# Substitutions in a minibinder against a penicillin-binding protein

The target is a penicillin-binding protein transpeptidase domain-containing protein from Acidobacteriota.

Target sequence: MLRRHAVSMLFGVLARARAGSFASLDRFFDSAGGAALLIDVRTRRPIAVSGGALATRSLTPPGSTLKPFVLSALIKSGKLSASFSLPCPGRLTIGNRTLDCSHPPLAAPVRIDTAIAYSCNCFVAQVAARFEPGELARVLDSYGFGSPSGLIAGDEASGRVLAARSMDAQRLQALGEDGIVITAAELALAYRSLALQVARPEIQPILDGLEGAVEFGTAQHARVPGAKFAGKTGSVLTAAGEPIAWFAGFLPSRAPEVVVVVMLPGRSGGADAAPVAGRILAAHRAGRL

Starting binder sequence: MEIKVDEDYFLNPKKSALNKGVEEEGAKRYALELLLRNKKGEPVHLRFIVKEKDGKITIKPASMNRPEYSELNEKVIKHPEIQKLVKEKVFK

Structure prediction before any mutation:
């Protein structure tokens, strides 16, 4: 095993939230109004922050950034085989909501890695039916969703993870569309937890998909030539109908050193958030933060 | 008509797709989706990254292609009919 044991590395989790200022990420944004967090995986310390108040107080659905946690939990519990596949019809109706898959038509049945790389709603919503009642909410709670992150000193809002009361609600929660709101700081710690688990068998198809998302999928705008990133996009609406773009990921994908989360006004995680994350990660890799 | 890659694998060119990606360092970049079948008719889905700059095309396997297809990836990349198919899609 090339990685240090995750438990030993997690003792950085005892580091207190930092008071005061962090290096800014403002210059990587095209316009004002966003938040970004760059977190050291080993120490759990923020390296750089922009929009800290927004990142700790704004409650937003996570959208598709949740899919890695959903799918890894189904694999870990034995409810989903790592080799499972099914055709994607391109469109999904859940109750009175219709959700399109934005990917091109796929000739082969969708595998887990493909579902993440292209952010396939149909795949995730269908396998989400395999959770027992209350199980998905407990999984999300175990990643710290629904609790303040403690990353930045000061008042921090707490996300909410509702117990789904129907299969439709469970499927929407698995897509990060309803029944869950989080801060960007909560998402950053959740992705740190994922980054610490990259050696686990249940994470391998997830990690393949996160790399594919950056290489050819929804997160291509985050690419830095010569580097292997893991990343996931999200595109959501707030309760007020405002479009929010997400990116969450880590670098290097197979031996993570940093987590990045970007949240900003925008209709597309891939078009709006991923480029910001890519610039941040490129600058960090080059020692130019 | 299928393209014979070798004795064991056949490509359906009508189910191939070239999806434009993000330009990188002045190169146009694409995801190439190829659907093959083995002798049993079982589907094999391969992905490649195609770059074009100044009329030159390179094709490399995507990271999601399974390791057991490493030899098949090389045969696909070097296959004259597949190279022609890719050029037609890129320069169309």

All structures and binding effects here are model predictions, and experiments might show something different.

## Round 1: L35I

Binder L35, on strand 4, has no steady contact with the target. Could L35I cost the binder some of its grip?

Prediction: Yes, the grip loosens. I35 touches target A108, but that added contact does not explain the decline. The starting design remains the parent sequence, on which the next substitution is made.

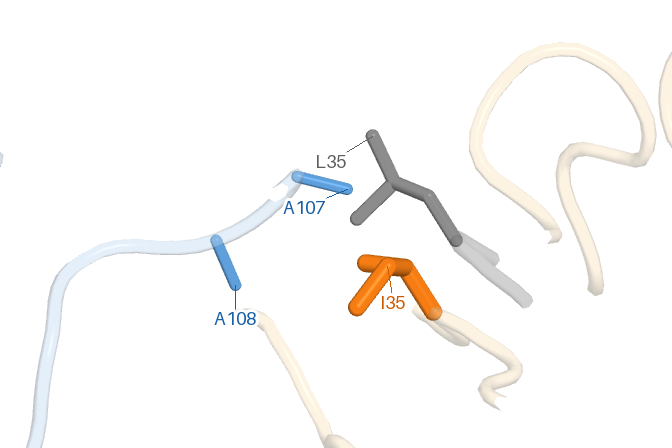
L35I near target A107 and A108, with the old side chain gray, the new one orange and target residues blue. Only one of the repeated predictions is pictured each time, with dashes for its possible hydrogen bonds; some don't hold up in repeat predictions, and the text doesn't count them.

## Round 2: H45D

Binder H45, on strand 5, rests against target A108. Does the H45D variant bind better than, worse than or the same as the parent sequence?

Prediction: Better. D45 keeps the A108 contact and forms a salt bridge with target R111, while binder E33 gains a hydrogen bond to the target backbone at A108. Pairing a carboxylate with arginine probably helps. H45D joins the parent sequence.

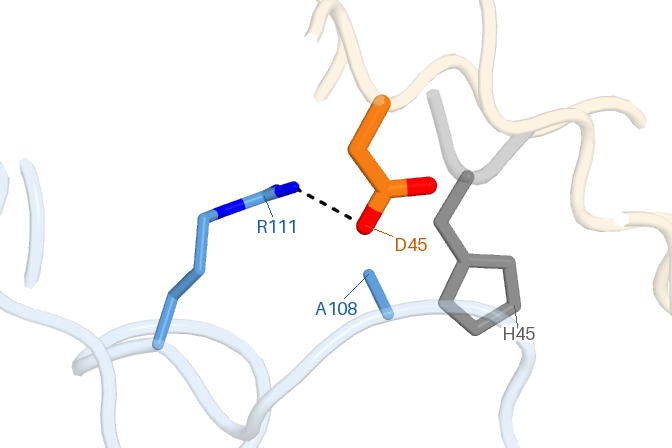
H45D with target A108 and R111.

## Round 3: E33Y

Binder E33, on strand 4, touches target L106 and A107 and hydrogen-bonds to the backbone of A107 and A108. Is binding enhanced by E33Y?

Prediction: No, diminished. Y33 only grazes target A107 and A108. Binder N19 loses its contacts with target P104 and P105, and binder V22 its hydrogen bond to target Q220, although binder M64 gains target T114 and A117. The bulky ring may fit poorly beside this loop. E33 stays.

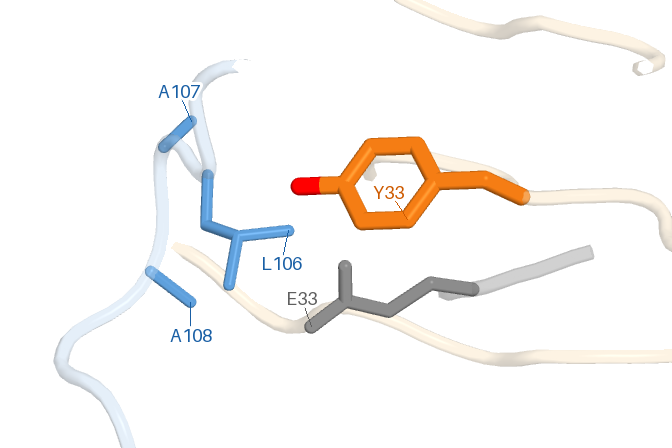
E33Y beside target L106, A107 and A108.

## Round 4: N19S, L35Q, D45F and S63P

In the binder, N19 contacts target P104 and P105, L35 touches target A107 and A108, D45 pairs with target R111, and loop residue S63 hydrogen-bonds to target E211 and E215. Good or bad for binding: these four substitutions together?

Prediction: Very bad. The variant cannot be placed reliably on the target and is dropped. Proline lacks serine's hydroxyl and backbone NH, which may matter, but no single substitution can be blamed.

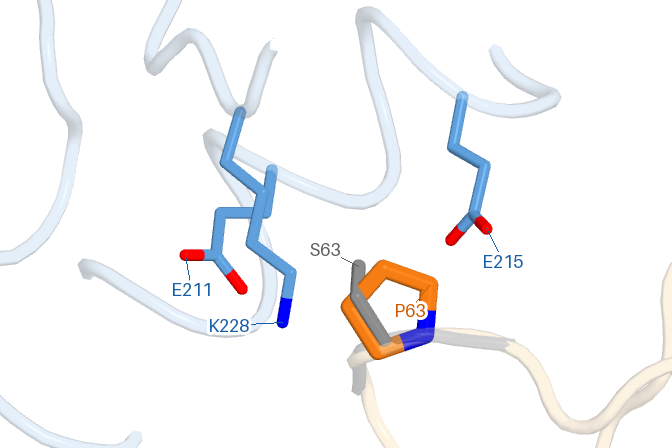
S63P overlaid on the parent's pose, with target E211, E215 and K228.

## Round 5: V22A

Binder loop residue V22 lies against target Q220 and H221, and its backbone hydrogen-bonds to Q220. Is the V22A variant a stronger binder than the parent sequence?

Prediction: No, weaker. A22 keeps the backbone bond but loses the packing, suggesting that a methyl group is too small here. Binder N19 also loses its hydrogen bond to target P105, while binder R47 gains packing against target T114. V22 stays.

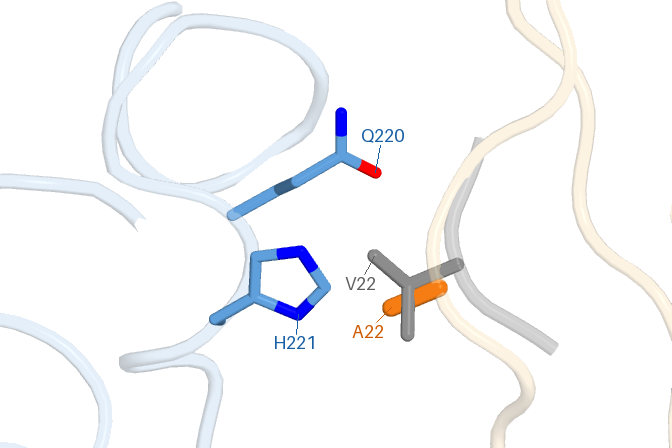
V22A with target Q220 and H221.

## Round 6: E23D and E33Q

Binder loop residue E23 makes no lasting target contact, whereas binder E33 bonds to the target backbone at A107 and A108. Could E23D with E33Q cost the binder some grip?

Prediction: No, the grip tightens. D23 still has no steady partner, and Q33 keeps only the packing and hydrogen bond at target A107. Binder L35 loses target A107, and binder R47 loses target F216. These contacts do not explain the gain, and neither substitution is isolated. Both are carried forward.

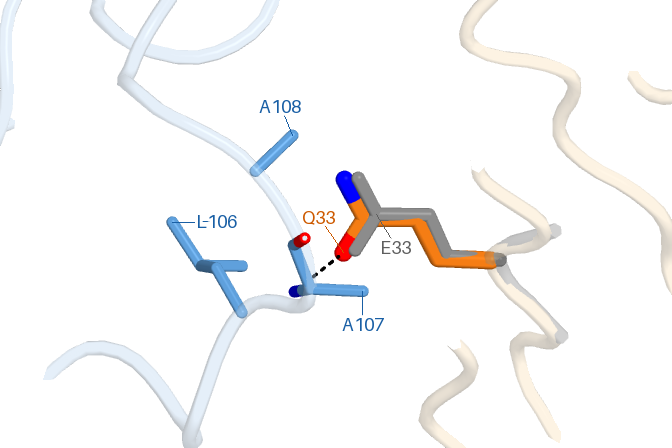
E33Q beside target L106, A107 and A108.

## Round 7: V22L, E24K, R47F and I49L

Binder V22 touches target Q220 and H221, and binder E24 forms a salt bridge with target R223. On binder strand 5, R47 hydrogen-bonds to target T114 and I49 meets target E215 and F216. Is this variant better, worse or the same for binding?

Prediction: Far worse. No dependable bound arrangement emerges. E24K would put a positive charge near target R223, one plausible cause among several. The parent sequence is unchanged.

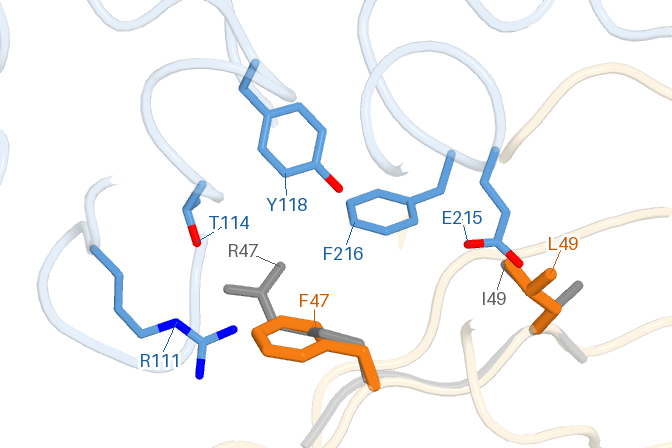
R47F and I49L overlaid on the parent's pose, with target R111, T114, Y118, E215 and F216.

## Round 8: V22P, Q33M, R47F and N73S

In the binder, V22 contacts target Q220 and H221, Q33 bonds to target A107, and R47 bonds to target T114 near the like-charged R111. Binder N73, on helix 1, has no steady target contact. Do these substitutions enhance binding?

Prediction: Yes, binding is enhanced. The binder shifts, with F47 against target L106, Y118 and F216, and M33 against target P104 and L106. P22 keeps valine's packing without its hydrogen bond, and S73 gains no partner. Binder A17 replaces N19 against target P104, and binder L35 and P43 reach target A107.

Covering a hydrophobic patch with nonpolar side chains is the likely benefit. The credit belongs to the group, especially as R47F was also present in round 7. All four substitutions enter the parent sequence.

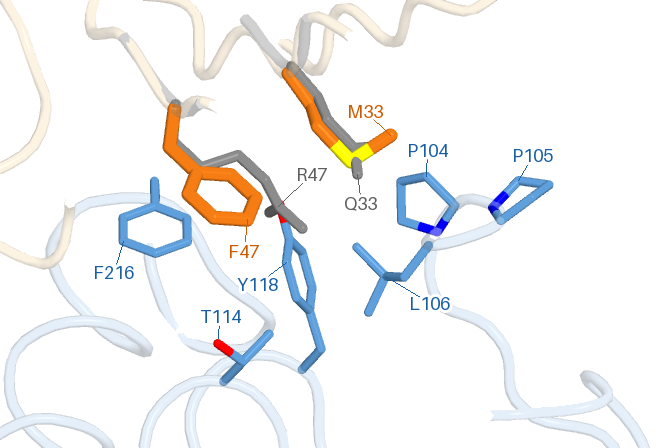
R47F and Q33M near target P104, L106, Y118 and F216, with the earlier binder laid onto the variant's pose.

## Round 9: P22G and R29K

Binder P22 rests on target Q220 and H221. Binder R29, on strand 4, hydrogen-bonds to the backbone of target E215 and lies against target R223. Good or bad for binding: P22G with R29K?

Prediction: Very bad. The binder's placement becomes uncertain. Glycine removes packing surface and rigidity, while lysine keeps arginine's charge without its flat, multi-donor head group, so either could be responsible. Neither is kept.

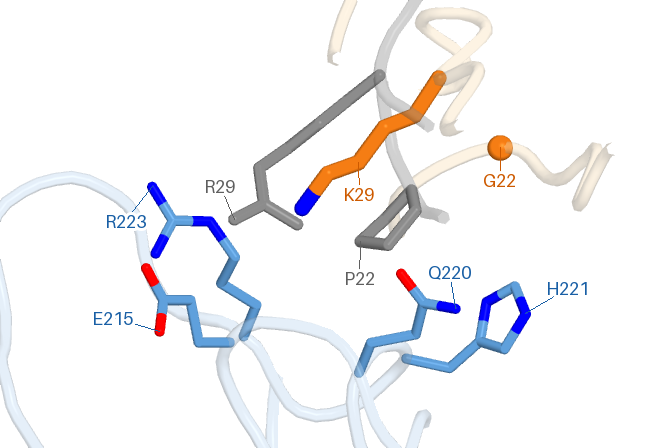
R29K and P22G overlaid on the parent's pose, with target E215, Q220, H221 and R223.

## Round 10: K20Y, R29K, A31E and M33I

On the binder's strands, K20 brushes target Q220 and H221, R29 bonds to target E215, A31 touches target F216, and M33 meets target P104 and L106. Is this variant a stronger binder than the parent sequence?

Prediction: No, much weaker. It has no reliable position on the target and is discarded. A31E would press a charge against the ring of target F216, though the other substitutions may contribute.

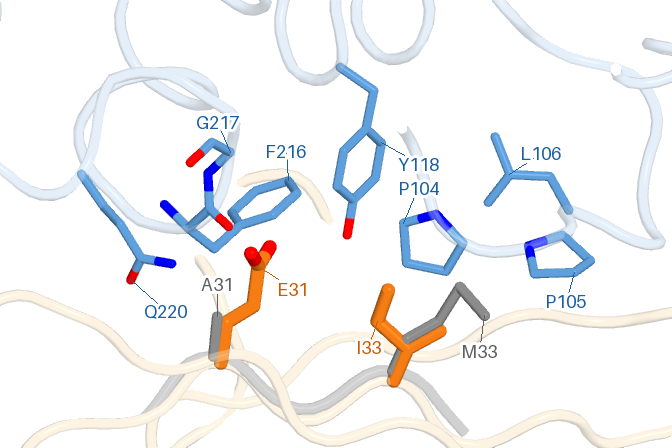
M33I and A31E overlaid on the parent's pose, near target P104, L106, Y118 and F216.

## Round 11: E24I and D45G

Binder loop residue E24 pairs with target R223 and touches target P225. Binder D45 now lies against target L106 and hydrogen-bonds to the backbone of A107 and A108. Could E24I with D45G loosen the binder's grip?

Prediction: Yes, greatly. No convincing complex is found. Neither new side chain can form a salt bridge or hydrogen bond, so two polar anchors are probably lost at once. Both acidic residues stay.

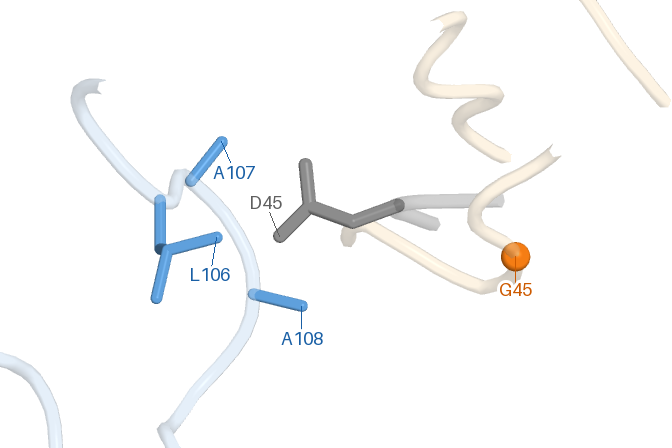
D45G overlaid on the parent's pose, with target L106, A107 and A108.

## Round 12: E24T and F47Y

Binder E24 forms the salt bridge with target R223, and binder F47 sits among target L106, Y118 and F216. With E24T and F47Y, is binding better, worse or the same?

Prediction: Far worse. The binder moves, T24 makes a hydrogen bond to target R223 in place of the salt bridge, and Y47 keeps target Y118 and F216 but loses L106. Binder P22, D45 and M64 lose packing against target Q220, L106 and T114, respectively. The missing charge, the added hydroxyl in a hydrophobic spot, or both may be responsible. The parent sequence stands.

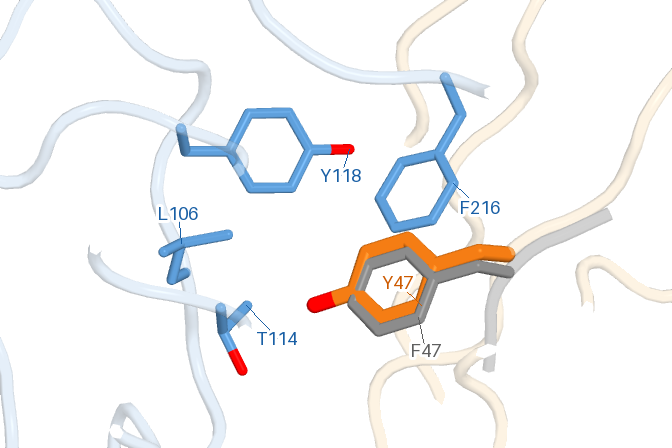
F47Y with target L106, T114, Y118 and F216.

## Round 13: D45F

Binder D45 touches target L106 and bonds to the backbone of A107 and A108. Is binding enhanced by D45F alone?

Prediction: No, greatly diminished. F45 lies against target L106 and A108 without the hydrogen bonds. Binder L35 and P43 lose target A107, and binder F47 loses target L106. New contacts from binder K15 to target A107 and binder M64 to target D208 do not compensate. This isolated substitution suggests that the loop suits a small hydrogen-bond acceptor more than a large ring. D45 stays.

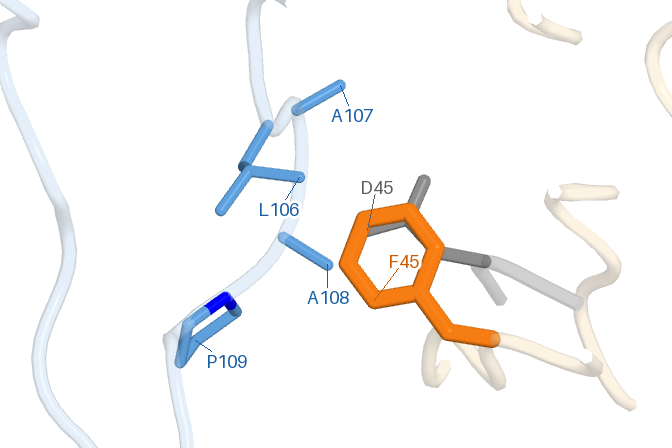
D45F beside target L106, A107, A108 and P109.

## Round 14: N19S, E24D, D45Y and R66L

In the binder, N19 only skims target P104 and Q220, E24 pairs with target R223, D45 bonds to target A107 and A108, and loop residue R66 touches target R111. Good or bad for binding: changing all four?

Prediction: Very bad. The bound arrangement is unresolved, and the variant is dropped. Tyrosine at binder position 45 may share phenylalanine's drawback, but its effect cannot be separated from the rest.

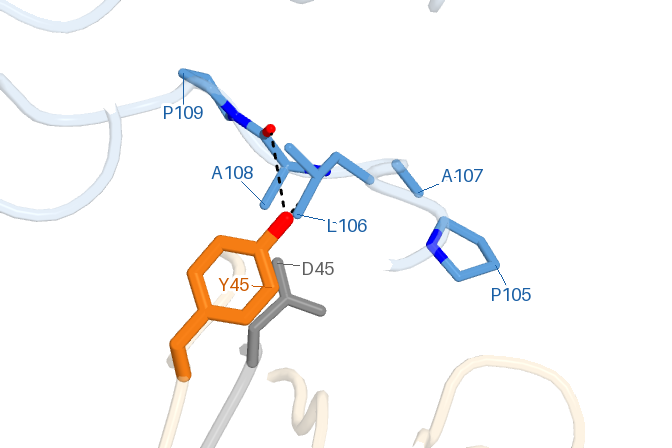
D45Y beside target residues P105 through P109.

## Round 15: R66M

Binder R66 lies against target R111, although both are positively charged. Is the R66M variant a stronger binder than the parent sequence?

Prediction: No, much weaker. Removing the apparent repulsion leaves the binder without a reliable placement. Arginine head groups can stack despite their like charges, or R66 may support its own loop, but the contacts do not settle the cause. R66 stays.

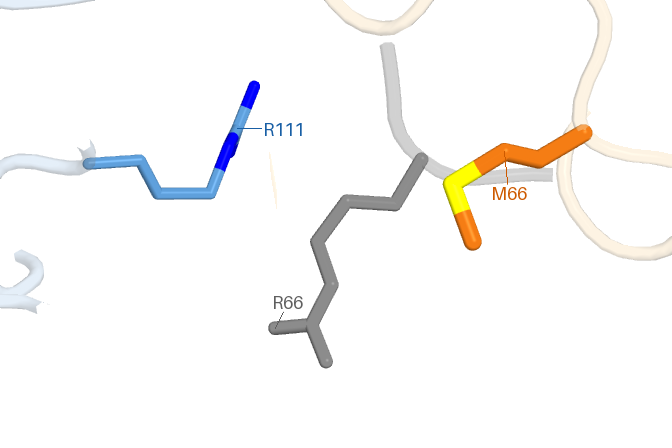
R66M overlaid on the parent's pose, with target R111.

## Round 16: D23E, M33Q, D45F and L72I

Binder D23 and helix residue L72 have no steady target partners. Binder M33 touches target P104 and L106, and binder D45 bonds to target A107 and A108. Could these substitutions cost the binder some grip?

Prediction: Yes, a great deal. Q33 hydrogen-bonds to the backbone of target A107, while F45 meets target A108, P109 and R111, bonding to R111 through its own backbone. E23 and I72 gain no partners. Binder A17, P43 and F47 lose target P104, A107 and L106, respectively. D45F alone is damaging in round 13 and probably contributes here. None is kept.

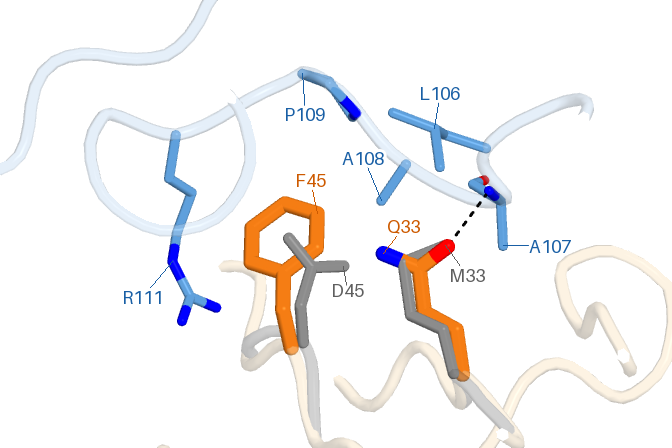
D45F and M33Q near target L106 through P109 and R111, with the earlier binder laid onto the variant's pose.

## Round 17: D45M and R66K

Binder D45 bonds to the target backbone at A107 and A108, and binder R66 rests against target R111. Is this variant better, worse or the same for binding?

Prediction: Worse. K66 still touches target R111, and M45 meets target L106 and A108 without hydrogen bonds. Binder P43, F47 and M64 lose target A107, L106 and A117, respectively. Losing aspartate's bonds is a likely cause, though R66K may add to it. The parent sequence is retained.

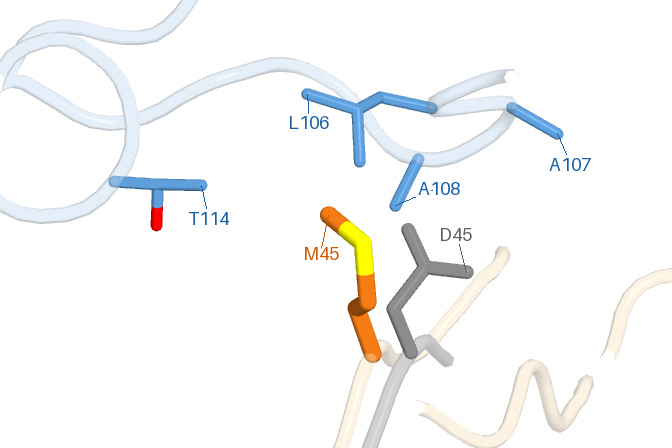
D45M with target L106, A107, A108 and T114.

## The resulting design and what the target wants

The best design comes from round 8 and is predicted to bind far better than the start, with a confidently modelled interface. It carries V22P, E23D, E33M, H45D, R47F and N73S.

Final binder sequence: MEIKVDEDYFLNPKKSALNKGPDEEGAKRYALMLLLRNKKGEPVDLFFIVKEKDGKITIKPASMNRPEYSELSEKVIKHPEIQKLVKEKVFK

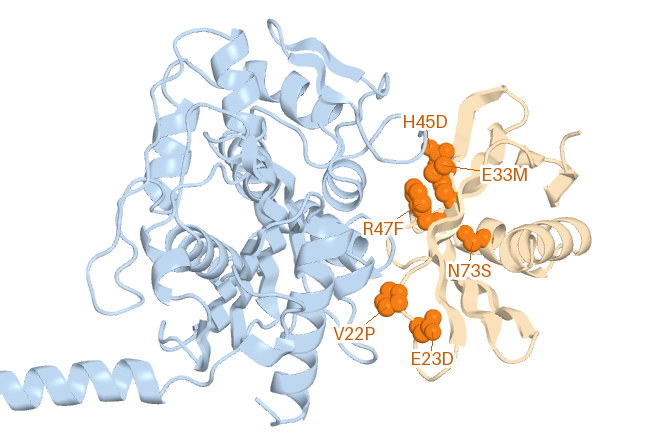
The whole final complex, with the target pale blue, the binder pale orange and side chains that differ from the start as orange spheres.

The predictions favor a nonpolar strand face over the target's hydrophobic patch. Binder F47 meets target L106, Y118 and F216, flexible binder M33 covers target P104 and L106, and small binder A31 fits against target F216. Binder M64 extends the packing to target D113, T114 and A117. The evidence supports these residues as a set, since none is tested alone.

Around that patch, the predictions favor polar anchors. The clearest is aspartate at binder position 45, bonded to the target backbone at A107 and A108. Binder E24 pairs with target R223, and binder R29 and S63 hydrogen-bond to target E215, though these are only changed alongside other positions. Binder position 22 appears to need enough bulk to meet target Q220 and H221, as valine and proline do, and arginine is favored at binder position 66.

The modelled results argue against large hydrophobic residues at binder position 45, very small ones at 22, tyrosine at 33 in the setting tried, and probably loss of glutamate at 24. They also caution against removing a charge merely because a like charge sits nearby.